# An antibody Fv against a Streptomyces DUF192 protein

The starting design was a 226-residue antibody Fv set against an arginine-rich face of a DUF192 domain-containing protein from Streptomyces.

Target sequence: MPMLTTPETPHPVPLEVARSAQSRRRGLLGRDGIDGALLLSPASAVHTLGMRFPIDVAYLDRTLRVMAVRTMPPGRVGLPRPGARHVLEAEAGAMERWGIRPGVRVGIRDP

Starting design: VH: QVQLVQSGAEVKKPGASVKVSCKAFGYTFPDYYMHWVRQAPGQGLEWVGWIDLVNGETNYAQKFQGRVTMTRDTSISTAYMELSRLRSDDTAVYYCAREDSIRPELDIWGQGTMVTVSS VL: DIQMTQSPSSVSASVGDRVTIACRASESIVNNLNWYQQRPGKAPQLLIWAATNLQSGVPSRFSGSGSGTDFTLTINSLQPEDFATYYCQQDGIKTSTFGGGTKLEIK

Computed backbone of the complex, before any changes:
């Protein structure tokens, strides 16, 4: 399982990666939470229609640098963000806990 | 496994152009970028630019703006860098290096192509 | 473009020594810094990504630290195969910049 690394957490975070069109469209639908993060790649937009819980959303450029972070309750549509190549999703509050904020570069590695 | 193979050494006169190719083997496509980096003899690495292999978008170092053109042919997994109006200080080894879409570090490099510009 | 300044330009050290190489960015790049090793006649190889993360297959004697503008590559217990030139690189949204390099020579 891939792991998400951030400069402010000493421990890697479990990461799911959705690359297929089907997995990207599904996202976190049908779940009551997530114990790590989900990366949608490629992606520049996200919605929470049909979601059961609020999420934090980070928009990432091609270098995995955070462009913006938003907290989205269920039932919302986020507009595409120009320049975004990936969207990172986690439970609401997680991005702050992990130090994921604009300008930070995150990383992905296999164990 | 995963490999980048570049075209052979070139010798050019000042004012000419050179086109270096970089062919990818061992992977079939996620989205990625190809970087070009050069190194003059006895000198450090100098970033030239990158090309988005999916859509053809490019970004060049300011120093090369107007003289470099990066292209690709996705049907044969090959990227190209063309440098025009060559001068003696363009003599260098030119490397291509891959950036994966979710691991954007330059972890796979080509073997380098020596371009010599002499009158 | 962001300027990257490496120091020292060269260092002479013995097997077993601890070596520290510095890299400074002309403006804050947060943690967007990579380290590469280049052995003579070879293409560069990635050592450290996002300032502190060791690339798979790189020995644990290599480490990276720093954020913002000041970064450090450290080699603990230098080995003969570590004789090489080391480069830092900032990788920005549109452009990228390498430092001038640090040549590590074995005494």
């Amino acid at each position: 399982m891939p792991m998400l690394t951030t400069p402010e957490t000493p421990h890697p975070v479990p990461l799911e990666v959705a690359r297929s069109a089907q997995s990207r469209r599904r996202g976190l639908l049908g779940r009551d939470g997530i114990d790590g993060a989900l990366l949608l790649s490629p992606a520049s937009a996200v919605h929470t229609l049909g979601m059961r819980f609020p999420i934090d959303v980070a928009y990432l450029d091609r270098t995995l640098r955070v462009m913006a972070v938003r907290t989205m309750p269920p039932g919302r549509v986020g507009l595409p963000r120009p320049g975004a190549r990936h969207v990172l999703e986690a439970e609401a509050g997680a991005m702050e806990r992990w130090g994921i904020r604009p300008g930070v570069r995150v990383g992905i590695r296999d164990p | 496994q995963v490999q980048l193979v570049q075209s052979g050494a070139e010798v050019k006169k000042p004012g000419a152009s050179v086109k270096v190719s970089c062919k990818a083997f061992g992977y079939t496509f996620p989205d990625y970028y190809m970087h070009w980096v050069r190194q003059a003899p006895g000198q450090g690495l100098e970033w030239v630019g990158w090309i988005d292999l999916v859509n053809g978008e490019t970004n060049y170092a300011q120093k090369f703006q107007g003289r470099v053109t990066m292209t690709r042919d996705t049907s044969i997994s090959t990227a190209y860098m063309e440098l025009s109006r060559l001068r003696s200080d363009d003599t260098a080894v030119y490397y291509c290096a891959r950036e994966d879409s979710i691991r954007p570090e330059l972890d796979i490099w080509g073997q380098g192509t020596m371009v010599t510009v002499s009158s | 473009d962001i300027q990257m300044t490496q120091s020292p330009s060269s260092v002479s050290a013995s097997v077993g020594d601890r070596v520290t190489i510095a890299c400074r960015a002309s403006e804050s790049i947060v943690n967007n810094l990579n380290w590469y090793q280049q052995r003579p006649g070879k293409a560069p190889q990635l050592l450290i990504w996002a300032a502190t993360n060791l690339q798979s297959g790189v020995p644990s004697r290599f480490s990276g630290s720093g954020s913002g503008t000041d970064f450090t590559l450290t080699i603990n217990s230098l080995q003969p195969e570590d004789f090489a030139t080391y480069y830092c690189q900032q990788d920005g949204i549109k452009t990228s910049t390498f430092g001038g390099g640090t040549k590590l020579e074995i005494k």

Nothing was measured; all structures and outcomes here are computed predictions. Numbering is sequential along each chain. Binder residues are marked VH or VL, and unmarked residues belong to the target.

CDR-H3 lay across the site, with VH Asp100 paired with Arg19, VH Arg103 paired with Asp110, and VH Ile102 resting against Arg19, Leu39 and Ile108. Both chains surrounded Arg62: VH Tyr33 and VH Trp50 packed against it, while VH Glu99 and VL Asp91 supplied salt bridges. CDR-L1 sat beside Arg105. Each round was compared with the baseline, the best design up to that point.

## Round 1: VL N31D

VL N31D made the binder stickier toward the target in the prediction and became the baseline. The CDR-L1 asparagine had touched Arg105 and hydrogen-bonded to its backbone. Aspartate instead formed a salt bridge with Arg65, which VL Val30 and VL Asn32 now also reached. That rearrangement apparently outweighed the loss of salt bridges from VH Glu57 to Arg85 and VH Glu105 to Arg105.

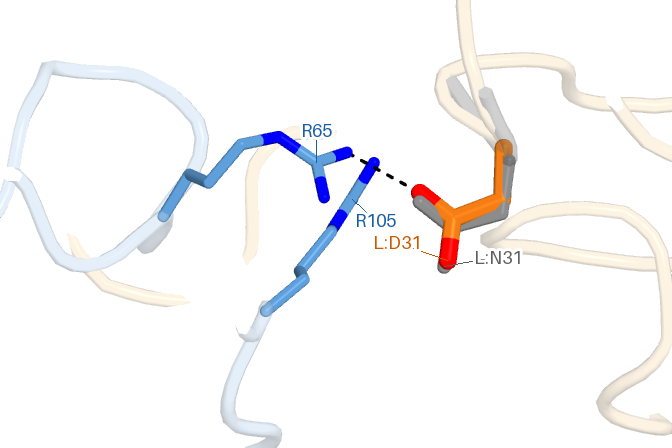
VL N31D near Arg65 and Arg105, with the old binder laid onto the new pose, the old side chain gray, the new one orange and target residues blue. The close-ups each come from a single predicted structure, whose polar contacts are dashed; the text goes by what most predictions agree on, which may be fewer bonds.

## Round 2: VH Y33W

The VH Y33W variant was predicted to bind worse and was dropped. Tryptophan preserved this CDR-H1 position's packing against Arg62 but lost the tyrosine's hydrogen bond to Arg85. A larger ring seemingly could not make up for the missing hydroxyl.

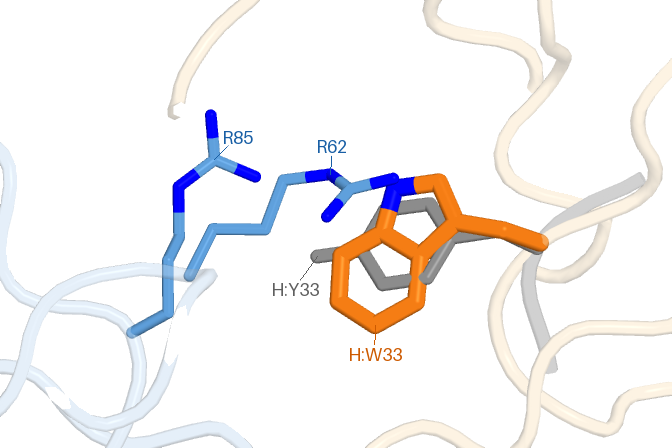
VH Y33W beside target Arg62 and Arg85.

## Round 3: VL I93W

Predicted affinity after VL I93W was sharply reduced. The CDR-L3 isoleucine had rested against Asp61, whereas the variant could not be placed reliably on the target. The indole may have been too bulky for this spot.

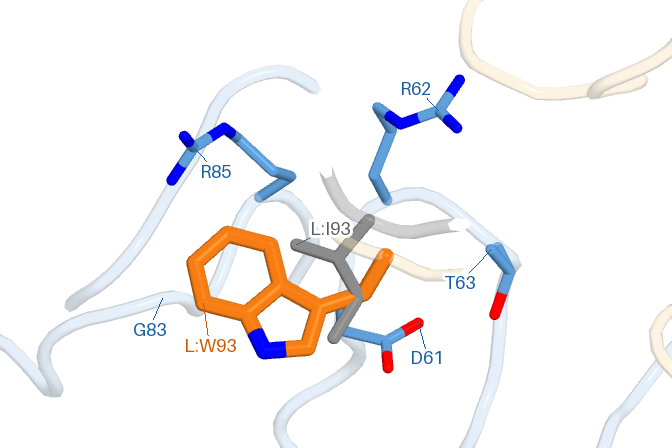
VL I93W with target Asp61, Arg62, Thr63 and Arg85.

## Round 4: VL D31I

With VL D31I, the complex was predicted to form far less readily. Isoleucine could not supply the aspartate's salt bridge to Arg65, and no dependable pose emerged. Both asparagine and aspartate had found polar partners here, suggesting that the position needed a polar side chain.

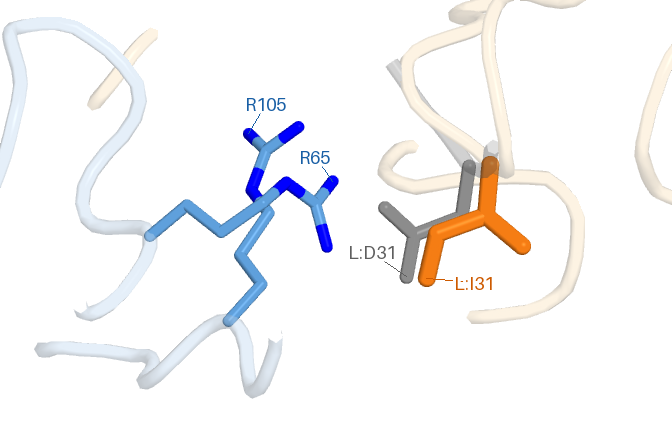
VL D31I laid onto the earlier design's pose, near target Arg65 and Arg105.

## Round 5: VL I93P

VL I93P left the binder better able to bind, as modelled, and was carried forward. Proline lay against Asp61 as isoleucine had, and VH Val54 gained a contact with Pro42. Proline is compact and restricts the backbone, so it may have steadied CDR-L3 where tryptophan would not fit.

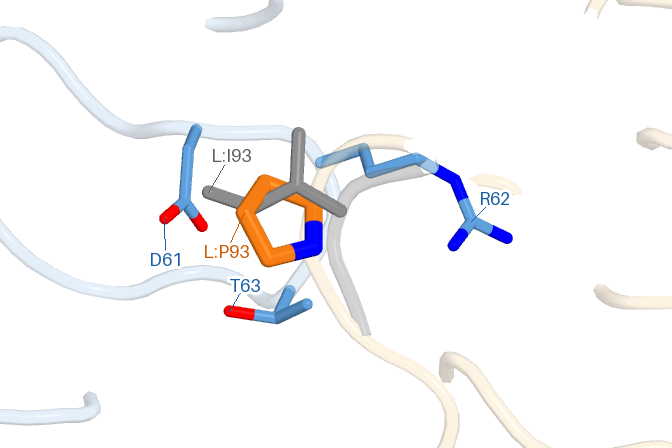
VL I93P beside target Asp61, Arg62 and Thr63.

## Round 6: VH S101N + VL D91Y

VH S101N + VL D91Y rendered the modelled binder far less sticky. The serine had hydrogen-bonded to Arg19 and, through its backbone, to His86, while the aspartate had paired with Arg62. The variant had no trustworthy placement. Replacing an acid with a large ring beside Arg62 was a plausible cause, but neither mutation was tested alone.

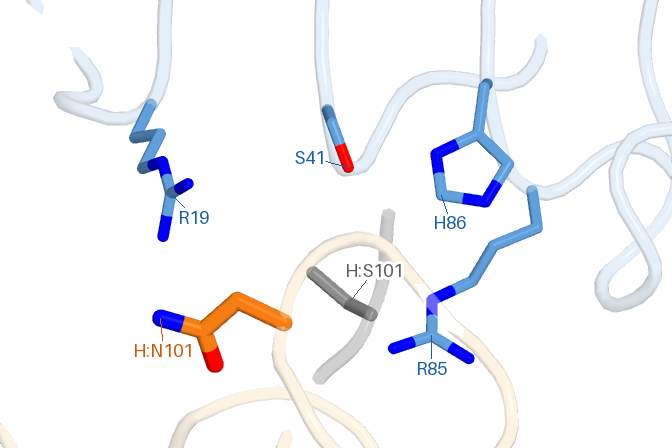
VH S101N among target Arg19, Ser41, Arg85 and His86.

## Round 7: VH R103H

The VH R103H variant was set aside, with weaker predicted binding. Arginine had formed a salt bridge with Asp110, despite sitting near the like charge of Arg19. Histidine offered hydrogen bonds to Asp110 and the Ile108 backbone, probably a poor exchange for the charge pair. VH Asp31 and VH Ser101 also lost contacts with Arg19.

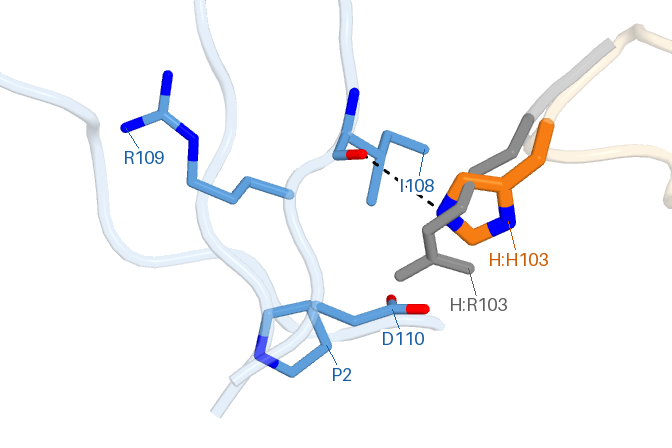
VH R103H near target Ile108, Arg109 and Asp110.

## Round 8: VH D31R + VH D100E

Computed affinity after VH D31R + VH D100E fell steeply. Both aspartates had formed salt bridges with Arg19. The new arginine put a positive charge beside it, and the glutamate, though still acidic, held no stable contact. Repulsion and excess side-chain length may both have contributed.

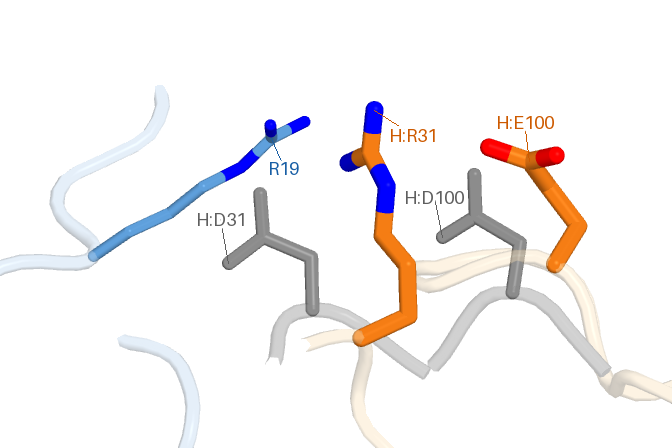
VH D31R + VH D100E around target Arg19.

## Round 9: VH I102V + VH R103L

With VH I102V + VH R103L, the complex was expected to form much less readily. Isoleucine had touched Val17, Arg19, Leu39 and Ile108, but the shorter valine reached only Arg19 and Ile108. Leucine lay against Ile108 without replacing the arginine's salt bridge to Asp110. Hydrophobic packing and a charge pair were lost together, so their costs could not be separated.

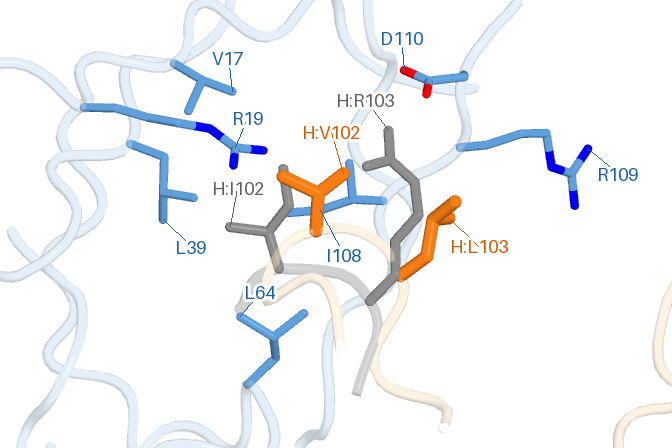
VH I102V + VH R103L with target Val17, Arg19, Leu39, Ile108 and Asp110.

## Round 10: VL D31N

VL D31N was predicted to leave the binder about as able to bind, and the baseline kept aspartate. The reversion traded the Arg65 salt bridge for the earlier contacts with Arg105. VH Glu57 regained Arg85, while VH Asp31 let go of Arg19. With VL Pro93 present, the two arrangements seemed comparable, so the advantage in round 1 may have depended on context.

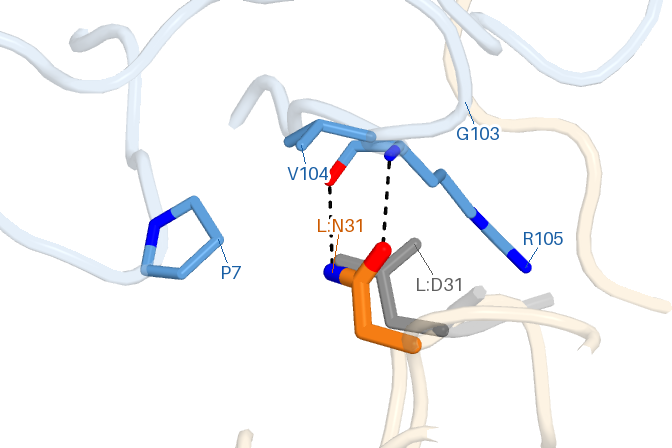
VL D31N near target Gly103, Val104 and Arg105, with the old binder laid onto the new pose.

## Round 11: VH D31E

VH D31E made the binder less sticky in the prediction. Glutamate still touched Arg19 but lacked the aspartate's salt bridge and backbone hydrogen bond. Since the charge was unchanged, the extra methylene probably spoiled the fit at this CDR-H1 position.

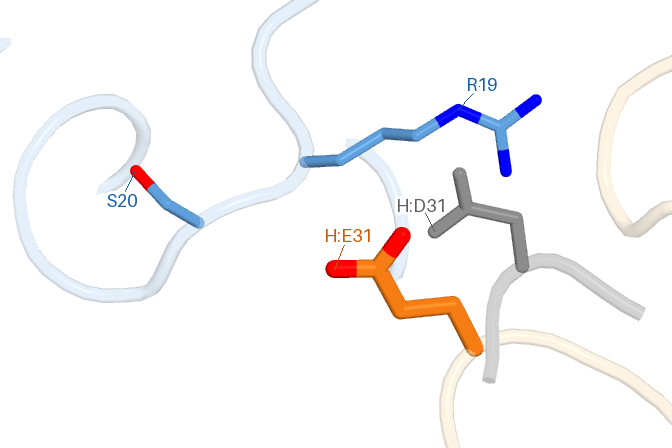
VH D31E beside target Arg19 and Ser20.

## Round 12: VH W50E

The VH W50E variant bound worse by computation and was dropped. In CDR-H2, a salt bridge to Arg62 replaced the tryptophan's packing, while VH Val54 lost Pro42 and VH Asp31 lost contacts with Arg19. Arg62 already had acidic partners and may have gained more from a broad aromatic face than from another charge.

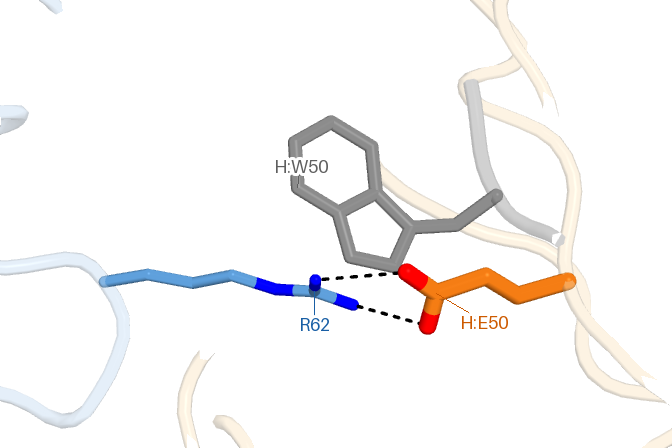
VH W50E next to target Arg62.

## Round 13: VH Y33Q

Expected affinity after VH Y33Q was greatly reduced. Glutamine hydrogen-bonded to Arg62 but gave up the ring packing and the bond to Arg85, and VH Ser101 lost its bond to Arg19. Together with the milder loss from tryptophan, this suggested that both the ring and the hydroxyl of tyrosine mattered.

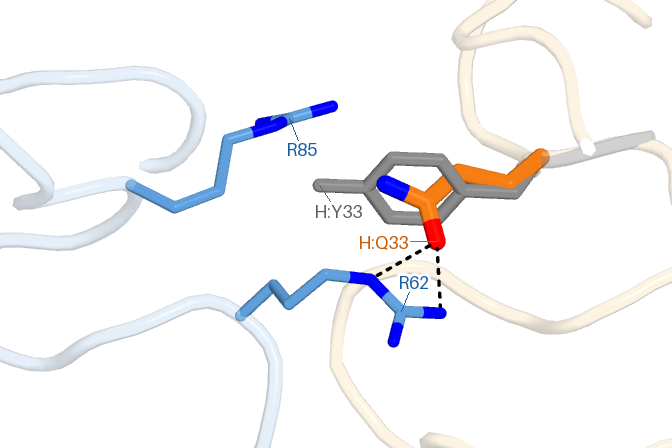
VH Y33Q with target Arg62 and Arg85.

## Round 14: VH D100G + VH P104T

Upon VH D100G + VH P104T, the modelled complex formed far less readily. The aspartate had paired with Arg19, and the proline had lain against Thr63 and Leu64. No reliable pose remained to explain the result, although the pair removed a charge and could have loosened CDR-H3.

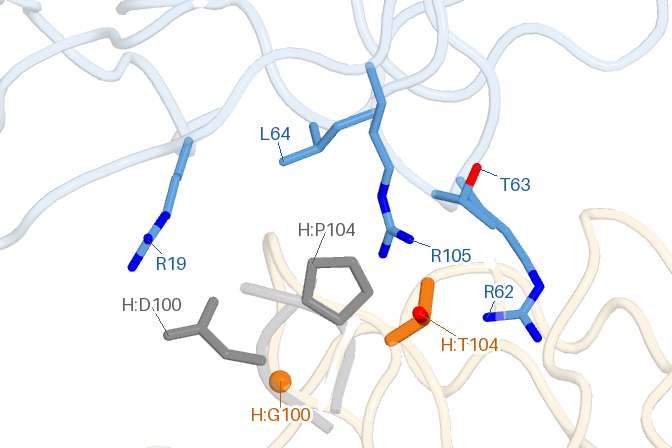
VH D100G + VH P104T with target Arg19, Arg62, Thr63 and Leu64.

## Round 15: VH E99Q + VL V30E

VH E99Q + VL V30E was predicted to leave the binder better able to bind and became the baseline. Glutamine held Arg62 by a hydrogen bond in place of a salt bridge. The new VL glutamate kept the valine's packing against Arg65 and added a salt bridge. Elsewhere, VH Arg103 no longer crowded Arg19, though VH Asp31 lost its salt bridge there. The added charge pair may have helped, but neither mutation was isolated.

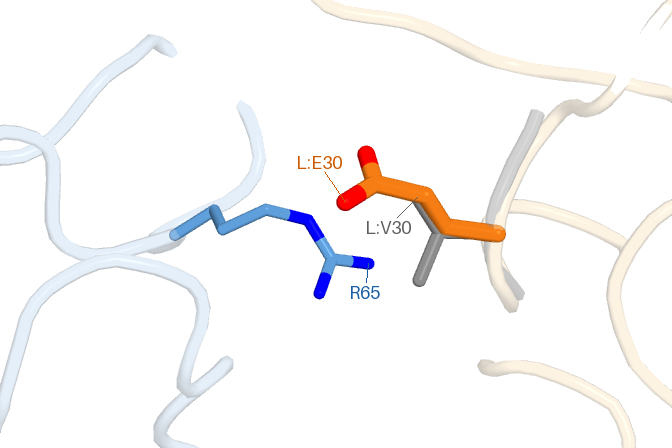
VL V30E beside target Arg65.

## Round 16: VH D31Y + VH R103W

VH D31Y + VH R103W rendered the binder less sticky, as computed. Tyrosine touched Arg19 without the aspartate's backbone hydrogen bond. Tryptophan lay against Ile108 and Arg109, giving up the arginine's bonds to Asp110 and the Ile108 backbone. Aromatic packing apparently did not repay the lost polar contacts.

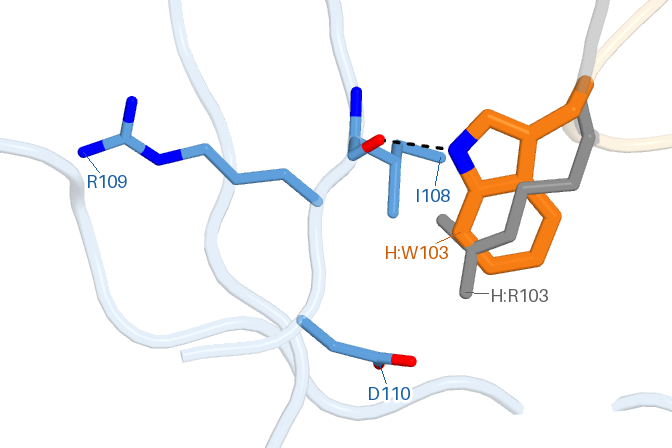
VH R103W near target Ile108, Arg109 and Asp110.

## Round 17: VH V54I

The VH V54I variant was predicted to bind far worse and was discarded. Both side chains reached from CDR-H2 to Pro42, and the only other change was that VH Arg103 again approached Arg19. The contacts did not explain so large a loss.

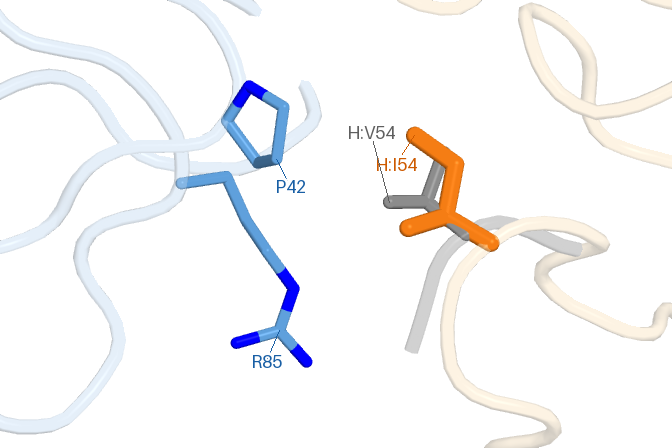
VH V54I with target Pro42 and Arg85.

## Round 18: VH S101D + VH P104N

Predicted affinity after VH S101D + VH P104N was reduced. Aspartate kept the serine's backbone bond to His86 and added salt bridges to Arg19 and Arg85, while asparagine, like proline, only grazed the target. At Arg19, VH Asp100 lost its salt bridge, and VH Asp31 swapped a backbone bond for one. The acids may have competed, or the loop may have missed the proline's rigidity.

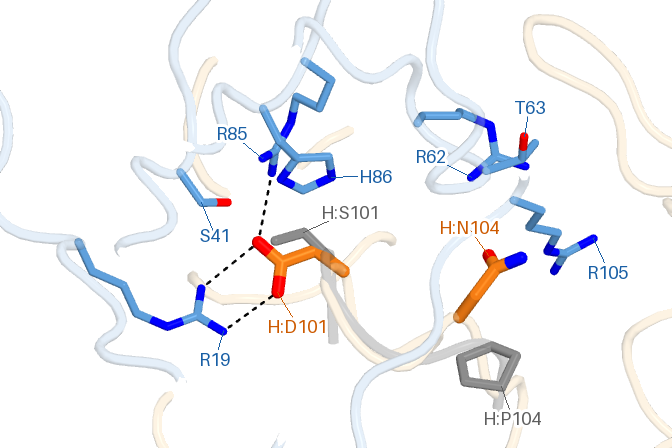
VH S101D + VH P104N among target Arg19, Arg62, Arg85, His86 and Arg105.

## The design with VH E99Q + VL V30E + VL N31D + VL I93P

The round 15 baseline was the best design overall. It was predicted to bind far better than the start, and its interface was modelled with confidence.

Final design: VH: QVQLVQSGAEVKKPGASVKVSCKAFGYTFPDYYMHWVRQAPGQGLEWVGWIDLVNGETNYAQKFQGRVTMTRDTSISTAYMELSRLRSDDTAVYYCARQDSIRPELDIWGQGTMVTVSS VL: DIQMTQSPSSVSASVGDRVTIACRASESIEDNLNWYQQRPGKAPQLLIWAATNLQSGVPSRFSGSGSGTDFTLTINSLQPEDFATYYCQQDGPKTSTFGGGTKLEIK

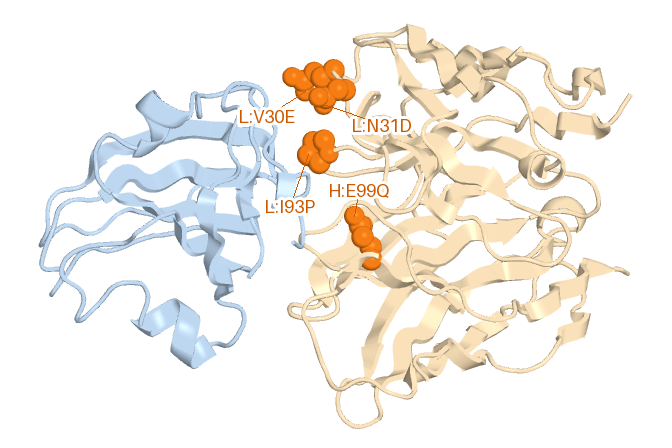
The whole final complex, with the target pale blue, the binder pale orange and side chains that differ from the start as orange spheres.

## What this target wants from a binder

The predictions favored acidic and polar groups fitted closely to the target's arginines. Arg65 was well served by VL Glu30 and VL Asp31, although asparagine at the latter position did about as well in one background. Arg19 suited the short side chains of VH Asp31 and VH Asp100. Arg62 preferred mixed surroundings: the rings of VH Tyr33 and VH Trp50, the charge of VL Asp91 and a hydrogen bond from VH Gln99. The tyrosine also reached Arg85.

Elsewhere, the best models kept VH Ile102 on the hydrophobic patch of Val17, Leu39 and Ile108, and the positive VH Arg103 opposite Asp110. They favored compact residues against Asp61 and Pro42, namely VL Pro93 and VH Val54. Support for VH Gln99, VH Asp100, VH Ile102, VL Glu30 and VL Asp91 came only from contacts and paired mutations, so it was less certain.

The predictions disfavored extra bulk at the compact positions, a hydrophobic residue at VL position 31, longer acids or added positive charge near Arg19, and removal of either ring beside Arg62. Even on this basic surface, a new salt bridge did not guarantee better predicted binding when it displaced an existing contact.